Engineer: The target is a carrier domain-containing protein from Actinomycetes: MSTTEQVHSPEEIRANLAEFVEQQTKSAVATDLDLFGSGLVSSLFALQLVVHVETAFGVAVQGADLKLDNFRTIDAITDLVVRLRA

The starting nanobody is: DVQLVESGGGLVQPGGSLRLSCAASGFTFSGSLMGWFRQAPGKEREFIGAIFPNRRYAFYAISEKGRFTISRDNSKNTLYLQMNSLRPEDTAVYYCAKFDASLNFNDEDYLYWGQGTLVTVSS

The predicted pose of the binder on its target:
Amino acid sequence: MSTTEQVHSPEEIRANLAEFVEQQTKSAVATDLDLFGSGLVSSLFALQLVVHVETAFGVAVQGADLKLDNFRTIDAITDLVVRLRA
Amino acid sequence: DVQLVESGGGLVQPGGSLRLSCAASGFTFSGSLMGWFRQAPGKEREFIGAIFPNRRYAFYAISEKGRFTISRDNSKNTLYLQMNSLRPEDTAVYYCAKFDASLNFNDEDYLYWGQGTLVTVSS
């Protein structure tokens, strides 16, 4: 992935998240897979996702956004990041 | 050493409320991610939610739709769980937990637990 210090596109965000999930779970996943409902990871993994999202994309997840549904799929997390950066 | 002591459990009627407390010592409480779990008889331990350091709001693993509220008082090194509208299915041992700063859930030492406090919801 390029290191040109640009604002991440949605495609770059999804790729970053897919790699993070694969590194933590040893499983490649579709971007629309329900990470928690599939049994791939427990709801505890959402805590790791919050930390990763904030550090990787420079956003703050606060208040009503701190809920499991925002972290249920790679697509949902991508949408969250795009919204928080707007 | 990390020490977590839960209190506030007891017998309560359906529809009632309880506030659980967790007294913490042996670590920098204000900088720690803290949370609550519960384990009903014969069931696996269930994650309720956690509150990040320096945040006013907690993350909730779900299904409790505003009946449960996690808060902390850093001046007293105390974590709280406010439980409202209690139901018989909320009967469980409730555990306070401290998460490891790395959040590496692949290691067995990523959490420290209290001894638990029993909540019984029954008529």

All structures and outcomes here are computed predictions, with no lab measurement behind them.

The first mutant, numbered sequentially along the chain, has A58->Y, F59->E and F105->T. A58 grazes target L66, F59 lies against target A46, L47 and L66 through L68, and F105 covers target L44, L47 and Q48. Would binding be unaffected?

Analyst: No, predicted binding drops, and no reliable pose emerges. A charge among those leucines is a plausible cause, though no edit is isolated.

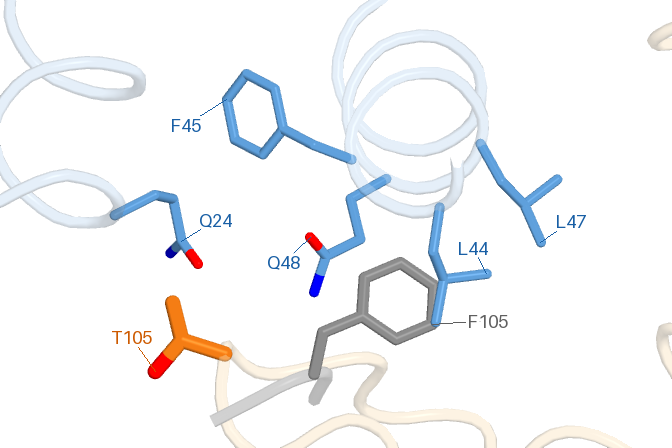
F105->T, with the old side chain gray, the new one orange, and target Q24, L44, F45, L47 and Q48 blue. These views use one predicted model apiece and draw its polar contacts as dashes; the text follows the consensus of the predictions, so the two can differ.

Engineer: G31, in CDR1, has no lasting target contact. Is G31->S an improvement over the start?

Analyst: No, it's predicted to be on par. Serine also stays clear of the target, which probably explains it.

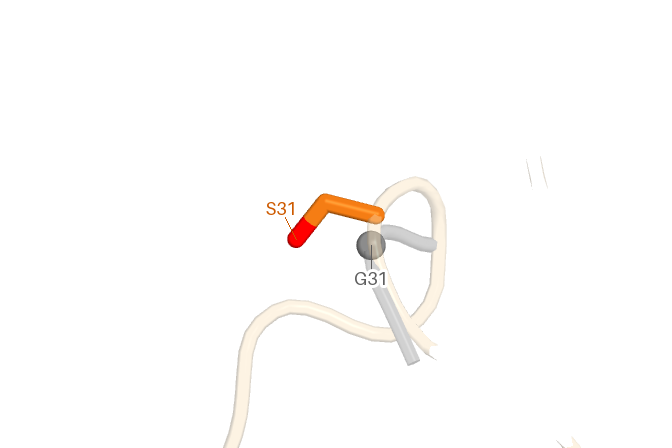
G31->S, with no target residue near enough to draw.

Engineer: In CDR2, F52 meets target L47, V50 and L66, and Y57 rests on target G63. CDR3's L103 touches target V51, and its backbone hydrogen-bonds to target Q48. Do F52->Y, Y57->F and L103->I improve recognition?

Analyst: No, predicted recognition worsens sharply, with no dependable pose. Tyrosine's hydroxyl may be costly to bury in that greasy patch, but the other edits could contribute.

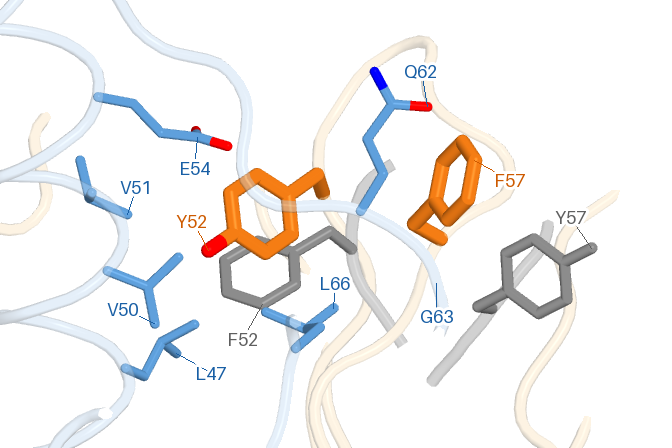
F52->Y and Y57->F with target L47, V50, V51, E54, Q62, G63 and L66.

Engineer: At those same positions, are F52->N, Y57->D and L103->I enhancing, neutral or detrimental?

Analyst: Strongly detrimental to predicted affinity, again without a trustworthy pose. Small polar side chains probably cannot replace the rings' nonpolar surface, although L103->I is common to both mutants.

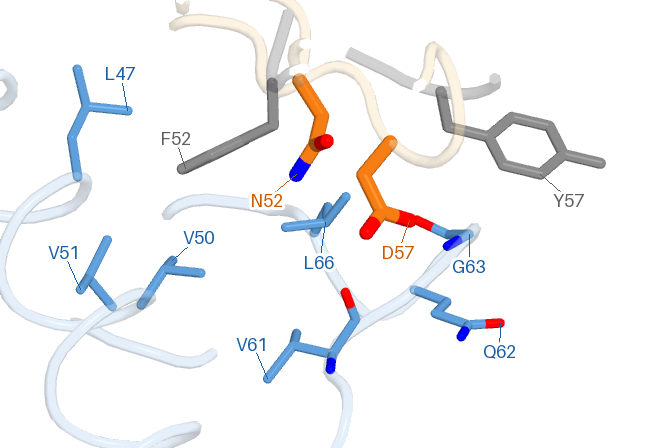
F52->N and Y57->D overlaid on the earlier pose, with target L47, V50, V51, V61, Q62, G63 and L66.

Engineer: CDR3's Y110 only brushes target L44. Would Y110->I leave binding unaffected?

Analyst: Yes, essentially, in the prediction. Isoleucine holds no steady contact, and the ring apparently supplied little. The start remains the best design so far.

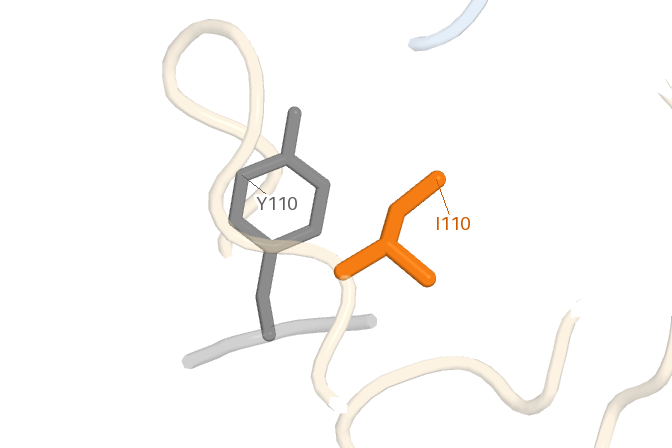
Y110->I, with the old binder overlaid on the new pose and no target residue close enough to draw.

Engineer: Is F105->W, at CDR3's contact with target L44, L47 and Q48, an improvement?

Analyst: No, it's modelled as on par. Tryptophan keeps those partners and adds target V51. Binder L33, F52 and I62 gain target L47, V51 and F36 respectively, while binder F59 loses target K67. The larger ring seems to fit without helping, so it isn't kept.

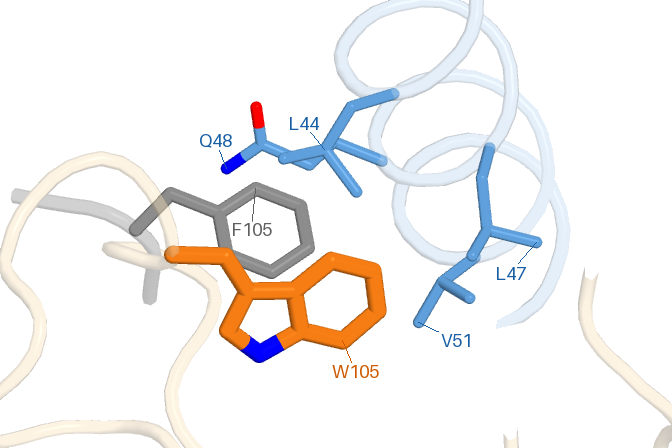
F105->W in the new pose, with target L44, L47, Q48 and V51.

Engineer: Does L103->G, beside target Q48 and V51, improve recognition?

Analyst: No, predicted recognition is unaffected, so leucine stays. Glycine keeps the backbone hydrogen bond to target Q48, which needs no side chain. Binder F105 takes over target V51, perhaps compensating, while binder L33 meets target L47 and binder I62's backbone bonds to target S43.

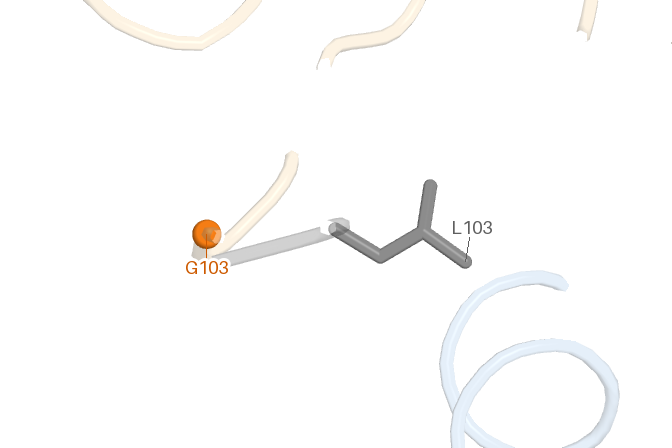
L103->G in the new pose, with no target residue within drawing range.

Engineer: CDR2's R55 forms a salt bridge with target E54 and hydrogen-bonds to target V61's backbone. How do you classify R55->K together with F59->G and L103->M, which replace contacts around target L47 and Q48?

Analyst: Detrimental to computed affinity. M103 keeps leucine's contacts and adds target L47, but K55 holds nothing steadily, G59 only skims target L47, and binder Y57 leaves target G63. Losing F59's broad ring is a likely cause.

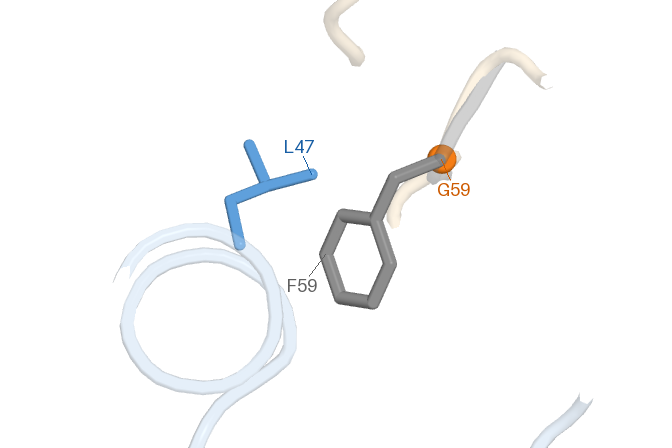
F59->G in the new pose, with target L47.

Engineer: Y57 rests on target G63, A58 grazes target L66, and CDR3's F99 presses against target L44 and L47. Would Y57->H, A58->P and F99->I leave binding unaffected?

Analyst: No, predicted binding rises, making this the best design so far. H57 and P58 keep the old contacts, while I99 touches its partners only lightly. Binder F59 gains target V50 and F71, and binder Y60 forms a backbone-to-backbone hydrogen bond with target L66. Proline may stiffen that stretch into a matching shape, but the credit can't be divided.

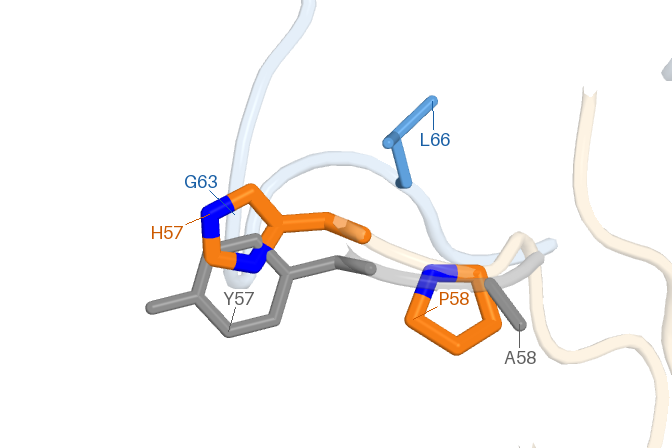
Y57->H and A58->P with target G63 and L66.

Engineer: Now F52 contacts target L47, V50 and V51, F105 contacts target L44, F45 and Q48, and Y110 brushes target L44. Is adding F52->K, F105->M and Y110->T an improvement?

Analyst: No, it's a large predicted step backward, with no convincing pose. Lysine's charge probably suits that hydrophobic helix face poorly, though the other edits may matter.

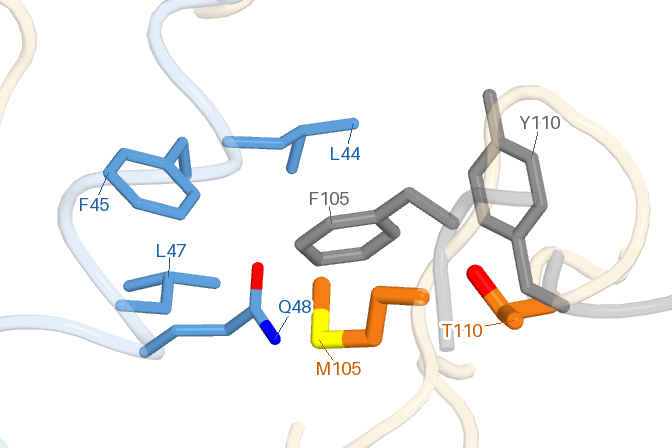
F105->M and Y110->T overlaid on the earlier pose, with target L44, F45, L47 and Q48.

Engineer: CDR2's A50 shares target L47 with F52 and L103, and L103's backbone still bonds to target Q48. Do A50->V, F52->Y and L103->P improve recognition?

Analyst: No, modelled recognition is far worse. V50 keeps target L47, but Y52 scarcely reaches target L47 and V50, and P103 disengages. The hydroxyl is suspect again, and proline, rigid and lacking a backbone NH, may disturb CDR3.

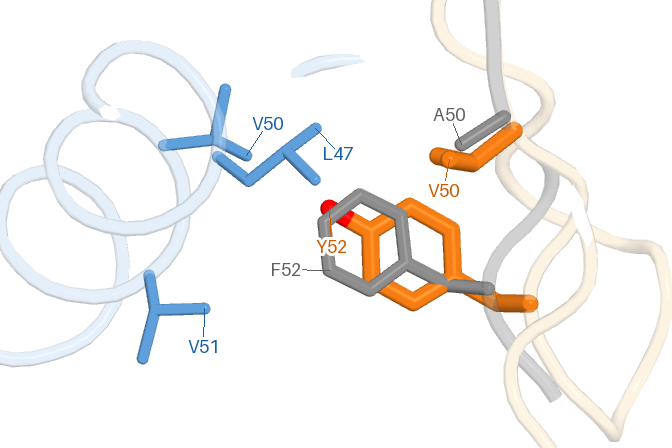
F52->Y and A50->V with target L47, V50 and V51.

Engineer: In CDR3, I99, Y110 and L111 all skim target L44, and I99 also skims target L47. How do you classify I99->Y, Y110->R and L111->F?

Analyst: Detrimental, by prediction. Y99 meets target V51, R110 grazes target Q48 and F111 sits on target L44, but the pose shifts. Binder F59 loses target K67 and F71, and binder Y60 loses its bond to target L66. Added bulk may pull that stretch out of place.

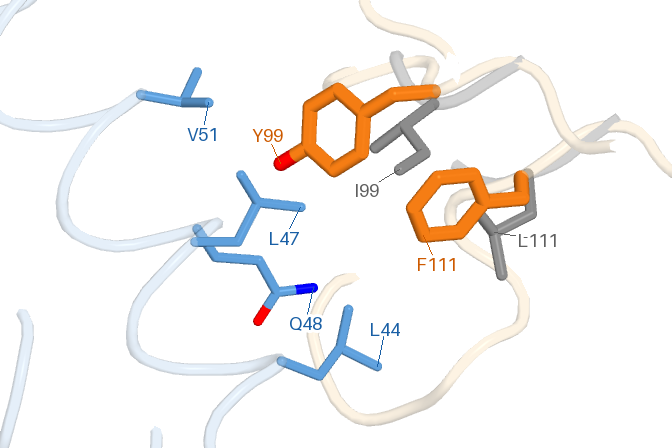
I99->Y and L111->F in the new pose, with target L44, L47, Q48 and V51.

Engineer: Would Y110->V alone, at that faint contact with target L44, leave binding unaffected?

Analyst: No, binding is expected to rise, and the edit is kept. Valine has no steady contact, while binder F105 trades target L44 and Q48 for Q24 and V41. CDR3 may settle differently, but the contacts don't explain why the similar isoleucine was neutral in the starting design.

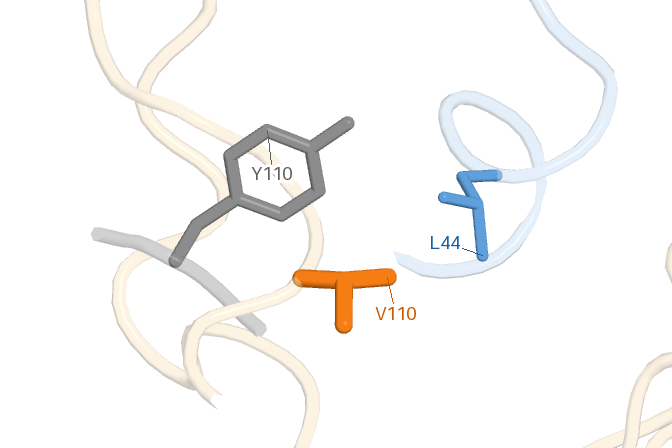
Y110->V with target L44.

Engineer: R55 still holds target E54 and V61. Is R55->K alone an improvement over the best design so far?

Analyst: Yes, a predicted improvement, and it carries forward. Lysine keeps the salt bridge and hydrogen bond and adds packing against target L66, which may explain the gain. Its earlier disengagement perhaps reflected the accompanying F59->G or the different parent design.

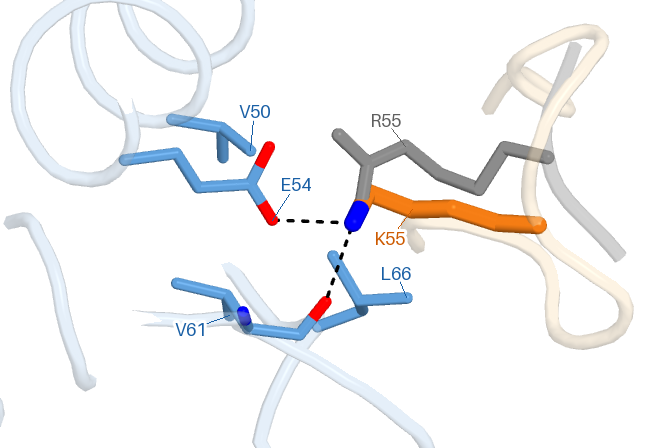
R55->K with target V50, E54, V61 and L66.

Engineer: In this design, F105 lies against target Q24, F45 and Q48. Does F105->W improve recognition here?

Analyst: No, computed recognition is unaffected, so phenylalanine stays. Tryptophan only grazes target Q48. Being neutral with either more contact or less suggests that this ring's exact packing matters little.

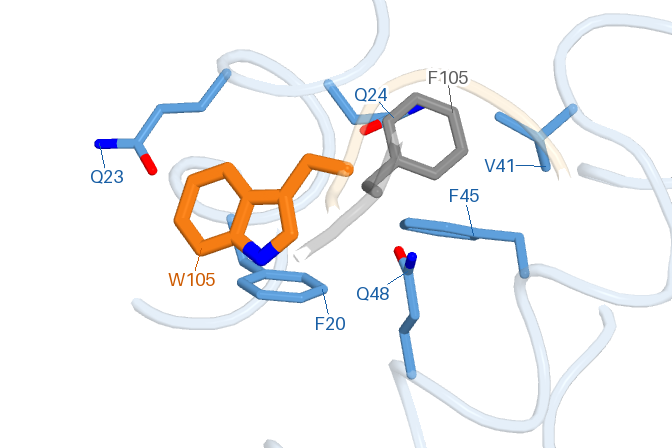
F105->W with target F20, Q23, Q24, V41, F45 and Q48.

Engineer: P58 hardly touches target L66. Is P58->V enhancing, neutral or detrimental?

Analyst: Severely detrimental to predicted affinity. Valine makes the same faint contact and binder H57 gains target Q62, but binder K55 loses target E54 and V61, and binder F52 loses target V51. Proline probably works by shaping CDR2 for its neighbours.

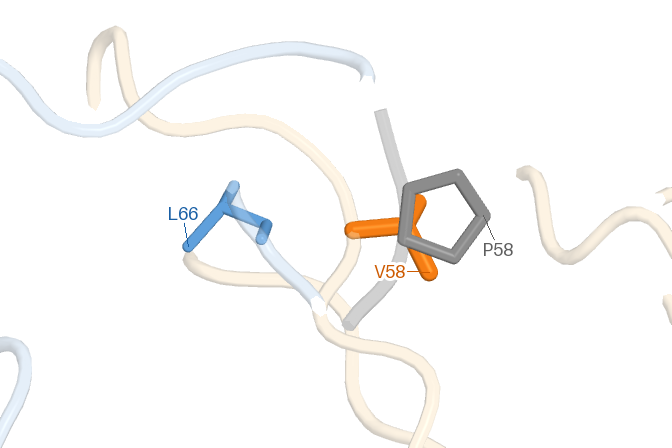
P58->V with target L66.

Engineer: F59 now spans target A46, L47, V50, L66, K67, L68 and F71. Would F59->S leave binding unaffected?

Analyst: No, predicted binding drops steeply, and no reliable pose remains. Serine is presumably too small and polar for this pocket, consistent with the mutants carrying glutamate or glycine here.

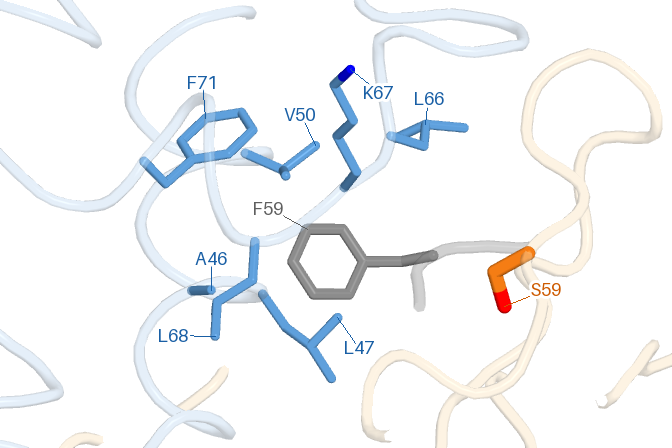
F59->S overlaid on the earlier pose, with target A46, L47, V50, L66, K67, L68 and F71.

Engineer: Which design is best overall?

Analyst: The one with R55->K, Y57->H, A58->P, F99->I and Y110->V, predicted to bind far better than the start through a confidently modelled interface: DVQLVESGGGLVQPGGSLRLSCAASGFTFSGSLMGWFRQAPGKEREFIGAIFPNKRHPFYAISEKGRFTISRDNSKNTLYLQMNSLRPEDTAVYYCAKIDASLNFNDEDVLYWGQGTLVTVSS

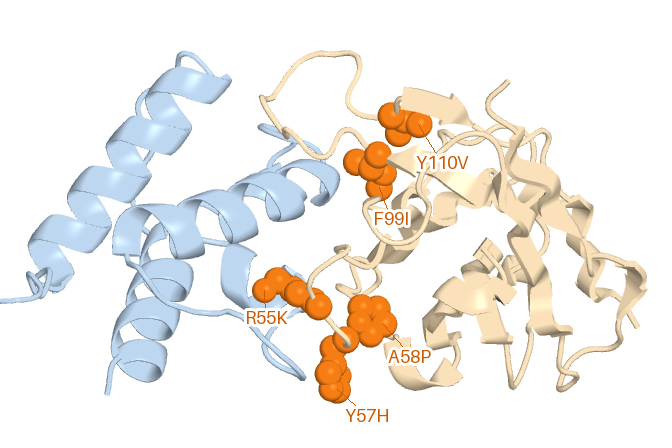
The final complex, with the target pale blue, the binder pale orange and the changed side chains as orange spheres.

Engineer: What does this target want from a binder?

Analyst: The predictions favor hydrophobic cover for the target helix around L44, L47 and V50. Binder F59 is the clearest anchor, alongside F52, A50 and framework F37 and F47. They also favor binder P58, apparently to shape CDR2, K55 to pair with target E54 and V61, and a Y60 backbone placed to hydrogen-bond with target L66 and L68.

CDR3 is more forgiving: it accepts glycine at 103 and tryptophan at 105, and benefits from valine at 110. Avoid small or polar residues at binder position 59 and valine at 58. Polar or charged groups at 52 and extra bulk at 99 and 111 also look unfavorable, though that evidence comes only from combined edits.